# Paired mutations in a minibinder against an ArsR family regulator

Target, an ArsR family transcriptional regulator from Gammaproteobacteria (possibly a single domain): MKHISHKIDLQKLINDYELDVSTSDGGQKLYSILVDLIQNTPNQDIFYLALKNAFFGASFAREGIVKVAKHFRMQKGVCLVDMQNEEILENLFSGIARLKQPIPYYFEGKLQLVHEDKVGAPSKTNAPIYHYVLDRELSTASEVADKFDLKVNNASTKLKALYEEGFLLRKEEKSATGGIEFFYFAIK

Starting design, a 63-residue minibinder: MSLMKRVARDPAVQARFRELAAEYGDDDDRIAAELQVFASERHPEYLPDFFIRKLVKKLRRMQ

This is the structural model for those sequences.
């Protein structure tokens, strides 16, 4: 199991800022708090939102959690942790569908995507590539091309789609030949 | 103790609020704007406008 030592305590934020968890207005206030916190943490790529003891409605989750993940798409990742059971994730379903923003979570040591069986997953064509990247620290278009017997530009296009759709992040490096190489990684 | 209680119970914040209320009366927009700057200098947490406006109302009740 991956050790996660730095977490955002959602219930503490709800209490500290007296947020109304049943409304979109409460969610919009959570949005401003989380955006400020994440923007002021430039050395961290993935942020873990702890759901321990948290209860909230769908409009709160859409405005305060899903919109935050969408706001940081291609820059930072948001991953949900420490829920007591998966029932609370049902309140993310409509926001994920409406905003077309995937949200990963850990439950019982396993990383999954919220609502993966319906709307929260990559396309069937790109799902194998997503899972390949998920199983590794970093992946390049060349590595994906070799694994799936694709041309490198085809693998690059598929990785870029996953990145732009919010499933992956990437880091840019200057290659030895002077070009740009992208290293892709999952939000885990 | 919640962030709201901790900030509202800060004697310096209370003193600054009394000064601002004496100067601006019922003009909560001006009081909130100046109190936001002062409170943010003393407390490292993010204190957005909506939080400061709640703080102003709480401080008025404490007077």

The target site comprised the helical residues Asn15, Asp16, Tyr17, Lys29, Ser32, Ile33 and Asp36, with Glu18 and Leu19 in a loop. The binder approached it with helix 1, helix 4 and the loop bearing Tyr46. All structures and outcomes described here were computed, and none was measured.

## 1. L3I/F50V

Binder Leu3, in helix 1, packed against target Asp16 and Tyr17 and made a backbone hydrogen bond with Asp16. Binder Phe50, in helix 4, lay against target Tyr17, Leu19, Lys29 and Ile33. The variant ranked far lower than the starting design and could not be placed reliably on the target. Both replacements were hydrophobic, suggesting that size or shape mattered: valine has much less reach than phenylalanine.

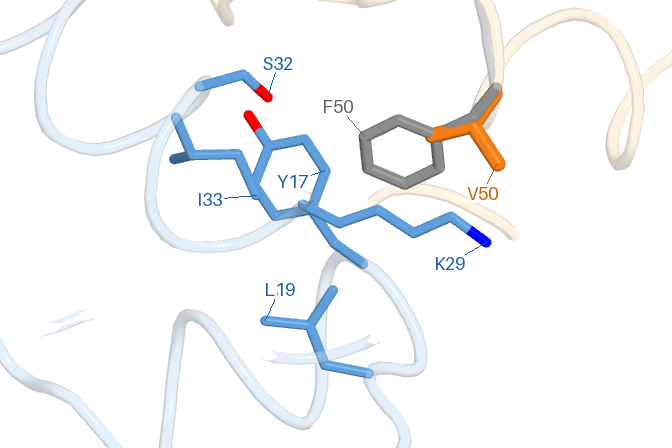
F50V overlaid on the earlier pose near target Tyr17, Leu19 and Ile33, with the old side chain gray, the new one orange and target residues blue. Only one of the repeated predictions is pictured each time, with dashes for its possible hydrogen bonds; the text counts only contacts that most of the models share.

## 2. Y46R/F50E

Binder Tyr46 made a backbone hydrogen bond with target Tyr17 and rested on Ile33 and Asp36; Phe50 covered the adjoining patch. Exchanging both for charged residues gave a far lower rank, with no dependable binding pose. Although the target's Asp36 and Lys29 offered opposite charges, these probably could not compensate for lost aromatic packing.

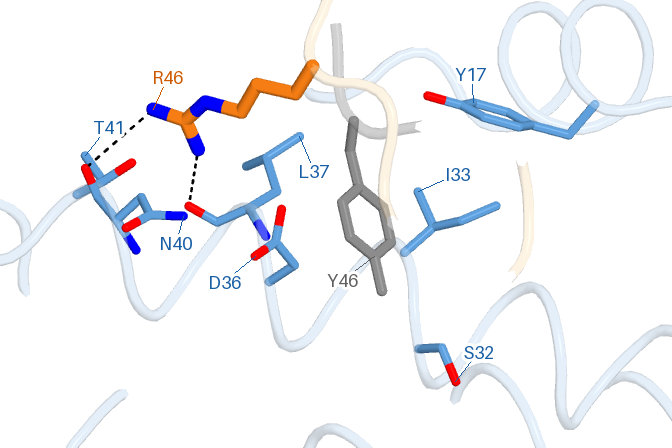
Y46R beside target Tyr17, Ile33 and Asp36.

## 3. Y46F/F50L

This step removed the hydroxyl from binder Tyr46 and replaced the Phe50 ring, both neighbors of target Tyr17 and Ile33. The design ranked far lower, and its position on the target was uncertain. Even conservative changes were not tolerated together, perhaps because the fit depended on the hydroxyl, the broad ring face or both.

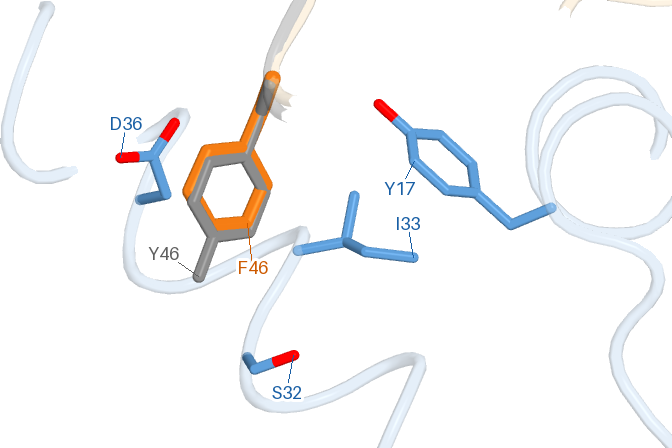
Y46F overlaid on the earlier pose, with target Tyr17, Ser32, Ile33 and Asp36.

## 4. Y46R/F50R

Arginine replaced both binder rings that touched target Ile33. The result ranked far lower, without a credible pose. Since either charge at position 50 had now fared poorly alongside Arg46, the likely problem was placing charged groups on a largely nonpolar patch.

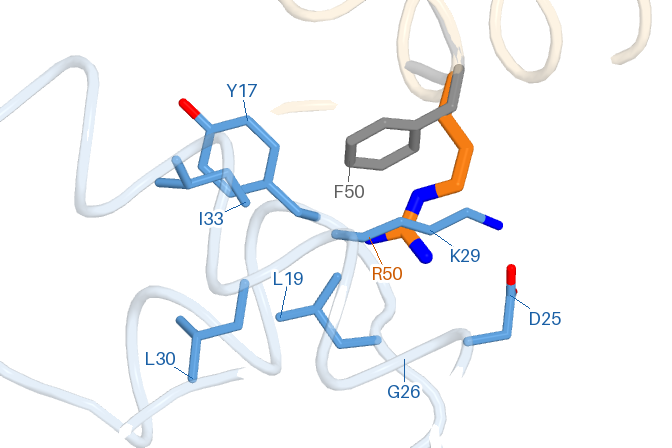
F50R overlaid on the earlier pose near target Tyr17, Leu19, Lys29 and Ile33.

## 5. L3N/Y46D

Short polar residues replaced binder Leu3 and Tyr46, which both contacted target Tyr17. This pair ranked far lower and yielded no trustworthy complex. Less hydrophobic surface was available for packing, and Asp46 may have been repelled by target Asp36.

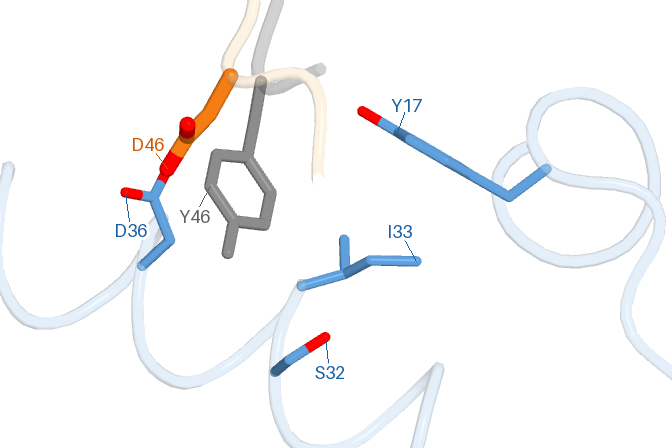
Y46D overlaid on the earlier pose, with target Tyr17, Ile33 and Asp36.

## 6. L3M/Y46N

Binder Leu3, against target Asp16 and Tyr17, became methionine, while Tyr46, against Ile33 and Asp36, became asparagine. The variant ranked lower, though less drastically than its predecessors, and again lacked a reliable pose. Methionine may have preserved some of leucine's packing, but its contribution was not isolated.

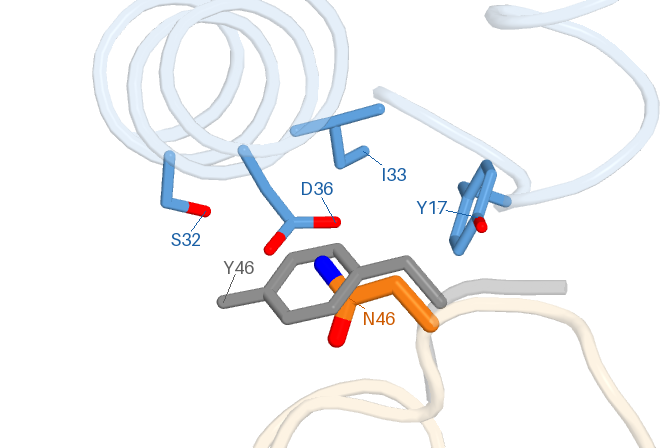
Y46N near target Tyr17, Ser32, Ile33 and Asp36.

## 7. Y46T/K54H

Binder Lys54, in helix 4, hydrogen-bonded to the backbone of target Glu18 and was mutated together with Tyr46, the neighbor of Ile33 and Asp36. A far lower rank followed, with the binding arrangement unresolved. Threonine retained a hydroxyl but presumably could not span the surface that tyrosine had covered.

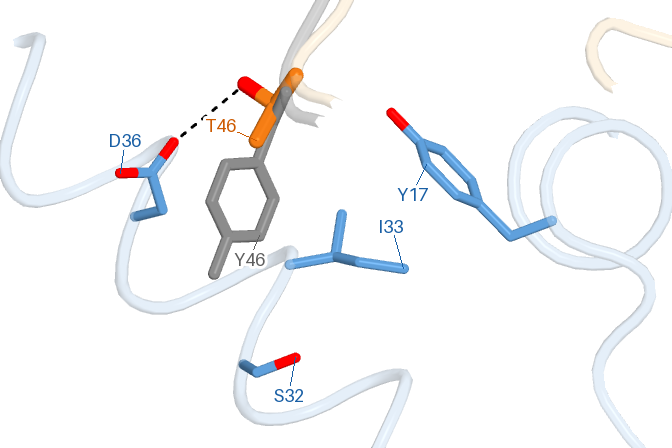
Y46T facing target Tyr17, Ile33 and Asp36.

## 8. S2T/K58R

Binder Ser2, in the N-terminal loop, only grazed target Asn15 and Asp16, and Lys58 in helix 4 had no persistent target contact. The variant ranked higher and became the best design so far.

Arg58 formed a salt bridge with target Glu18, Thr2 remained marginal, and binder Pro48 gained packing against Tyr17. Arginine's long side chain and broad guanidinium group suit pairing with a carboxylate. That bridge was a plausible source of the gain, although neither mutation was tested alone.

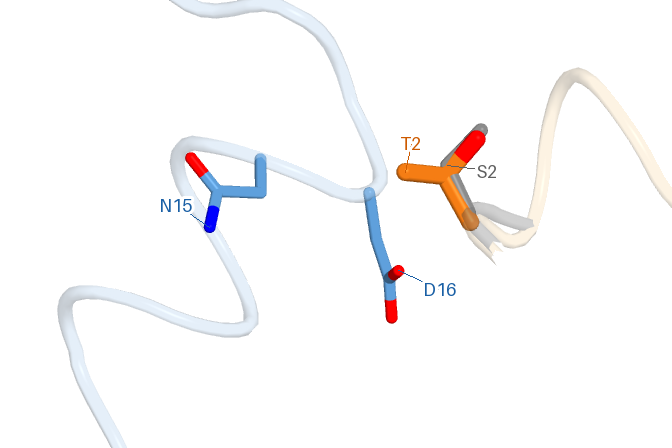
S2T beside target Asn15 and Asp16.

## 9. T2N/F51V

In the new best design, binder Thr2 brushed target Asn15 and Asp16, while Phe51 in helix 4 packed against Tyr17. With both mutated, the design ranked far lower.

Asn2 gained a hydrogen bond to target Glu18 and Val51 still touched Tyr17, but binder Pro48 and Phe50 lost their packing on that tyrosine. The large Phe51 ring may have helped seat its neighbors, a role for which an extra peripheral hydrogen bond apparently did not compensate.

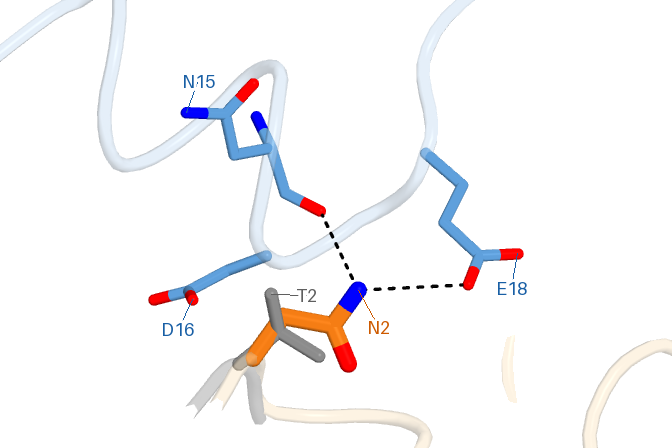
T2N with target Asn15, Asp16 and Glu18.

## 10. L3H/M4H

Both mutations fell in binder helix 1, where Leu3 contacted target Asp16 and Tyr17 and Met4 lay against Glu18. The double histidine ranked far lower than the best design so far, and no convincing pose emerged. Rigid, polar rings probably matched this surface less well than flexible hydrophobic chains.

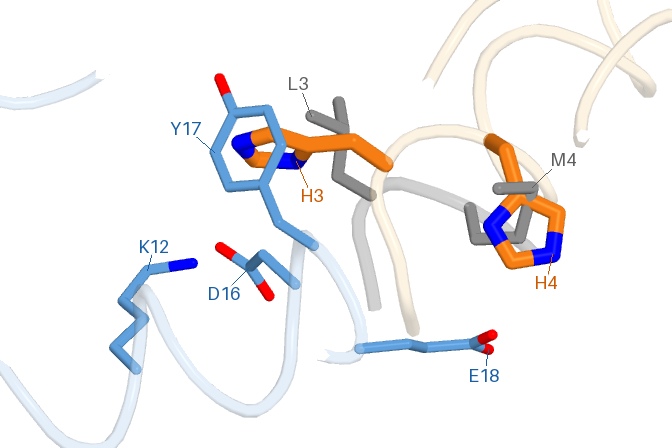
L3H/M4H near target Lys12, Asp16, Tyr17 and Glu18.

## 11. K54L/V56A

Within binder helix 4, Lys54 now packed against target Glu18, whereas Val56 made no lasting target contact. This combination ranked higher and was carried forward with S2T/K58R.

Leu54 only skimmed target Tyr17 and Glu18, and Ala56 had no steady partner. Binder Tyr46 gained packing on Ser32, while Pro48 lost its contact with Tyr17. These shifts did not clearly explain the gain. Leucine and alanine both favor helices, so the pair may have steadied helix 4.

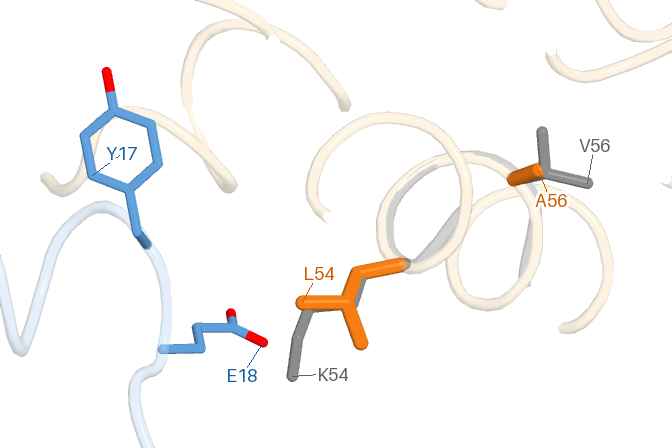
K54L/V56A with target Tyr17 and Glu18.

## 12. K5Q/L59I

Neither binder Lys5 in helix 1 nor Leu59 in helix 4 touched the target consistently. Their replacement ranked higher, and this variant became the best design so far. Gln5 and Ile59 likewise made no steady target contacts, so the interface offered no explanation.

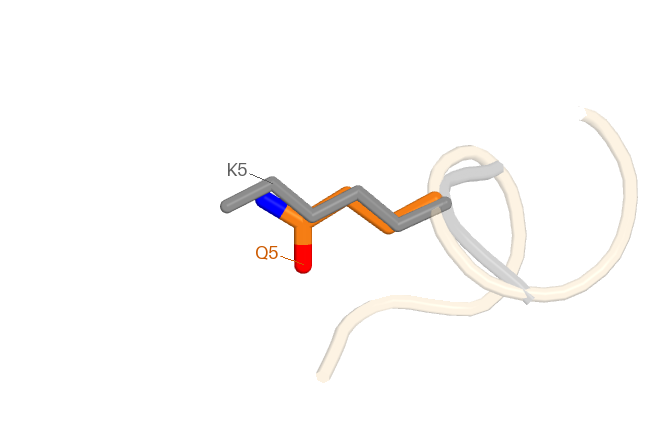
K5Q, with no target residue near enough to be drawn.

## 13. F50V/L54M

Binder Phe50 still covered target Tyr17, Leu19, Lys29 and Ile33, while Leu54 lightly touched Tyr17. The mutant ranked far lower and could not be positioned with confidence. F50V had now accompanied a large drop with different partners, which pointed to the lost ring as the likelier cause.

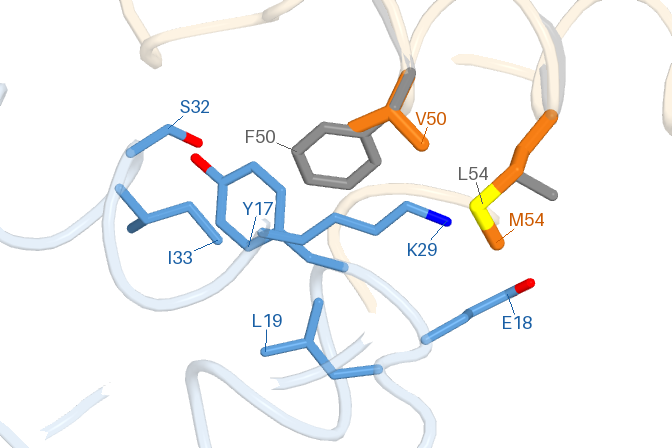
F50V/L54M overlaid on the earlier pose near target Tyr17, Glu18, Leu19 and Ile33.

## 14. L3P/F50Y

Proline replaced binder Leu3, with its backbone hydrogen bond to target Asp16, and tyrosine replaced Phe50 over Leu19 and Ile33. The rank was far lower, and the pose was undetermined. Proline lacks a backbone NH and could have disrupted that bond, while the added hydroxyl might have crowded the nonpolar patch. Either could have been responsible.

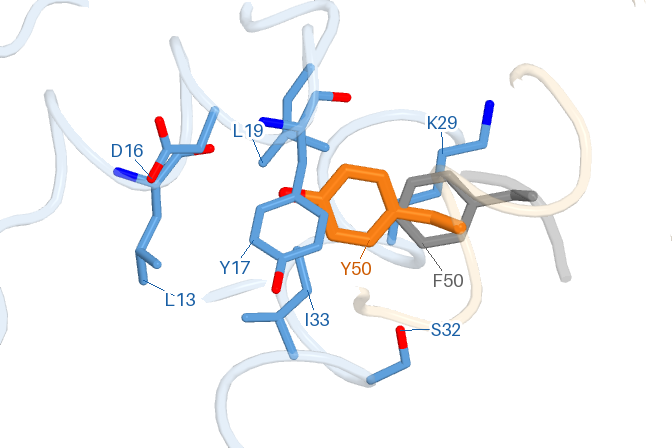
F50Y overlaid on the earlier pose, with target Tyr17, Leu19, Lys29 and Ile33.

## 15. M4Y/Y46M

Binder Met4 lay on target Glu18, and Tyr46 now contacted Tyr17, Ser32, Ile33 and Asp36. Swapping their identities produced a design that ranked far lower, with no reliable placement. Methionine may have been too flexible to stand in for the flat ring, or tyrosine too bulky at position 4.

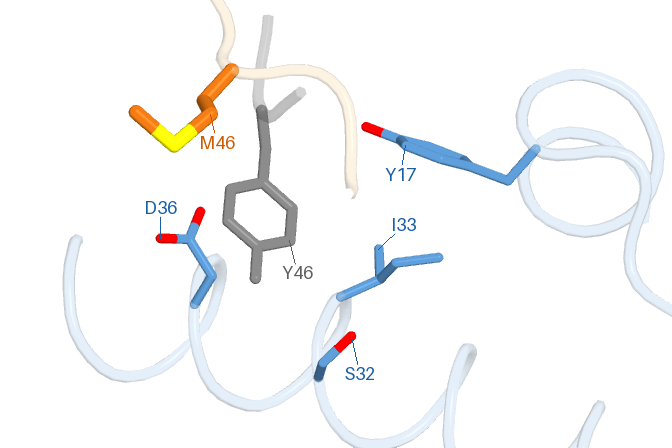
Y46M overlaid on the earlier pose beside target Tyr17, Ser32, Ile33 and Asp36.

## 16. T2L/Y46K

Binder Thr2, by now packed against target Asn15, became leucine, and Tyr46, beside Ile33 and Asp36, became lysine. These mutations ranked far lower and left the complex poorly defined. As with arginine, a positive charge near target Asp36 appeared to be a poor substitute for the ring.

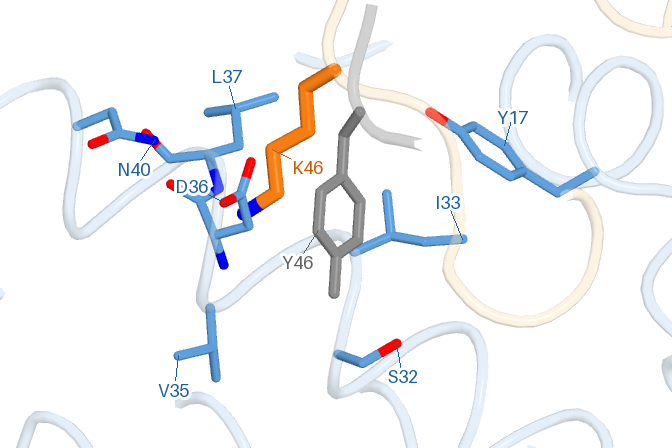
Y46K overlaid on the earlier pose near target Tyr17, Ile33, Asp36 and Asn40.

## 17. Y46I/F50D

Binder Tyr46 and Phe50, which shared target Tyr17 and Ile33, became isoleucine and aspartate. The variant ranked far lower, with no dependable pose. Both rings were lost, and a carboxylate against target Leu19 and Ile33 would probably have been costly to bury.

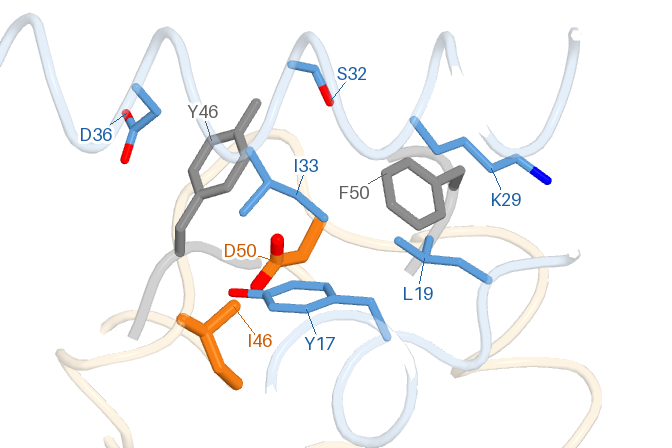
Y46I/F50D overlaid on the earlier pose, with target Tyr17, Leu19, Lys29, Ile33 and Asp36.

## The best design and the target's preferences

The best design came from step 12 and carried S2T/K5Q/K54L/V56A/K58R/L59I. It ranked far higher than the start, and its interface was predicted with confidence.

Final sequence: MTLMQRVARDPAVQARFRELAAEYGDDDDRIAAELQVFASERHPEYLPDFFIRLLAKRIRRMQ

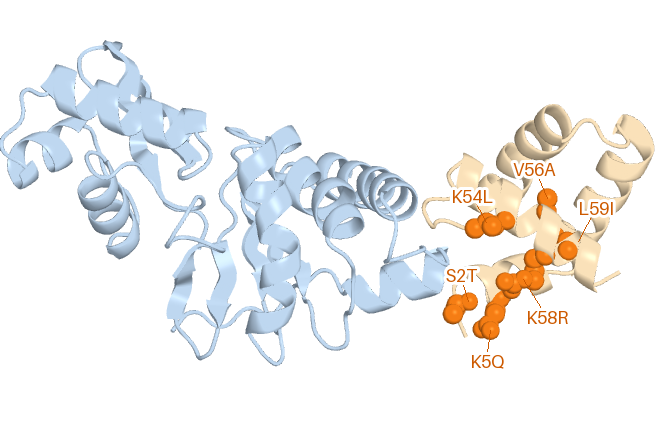
The final complex, with the target pale blue, the binder pale orange and side chains that differ from the start as orange spheres.

The predictions favored surrounding target Tyr17 with binder Leu3, Tyr46, Phe50 and Phe51. Tyrosine at 46 also covered Ser32, Ile33 and Asp36, and phenylalanine at 50 spanned Leu19, Lys29 and Ile33. In helix 1, the preferred arrangement kept Leu3, with its packing and backbone hydrogen bond at Asp16, and Met4 against Glu18. At the rim, it placed Thr2 on Asn15 and Arg58 in a salt bridge with Glu18.

Because mutations always came in pairs, each individual preference remained an inference. Still, every variant that altered binder position 3, 4, 46, 50 or 51 ranked lower. The predictions thus argued against shrinking the aromatic residues, replacing them with charges or putting polar residues or proline at position 3. They favored keeping this hydrophobic cluster intact and making changes at its rim or away from the interface.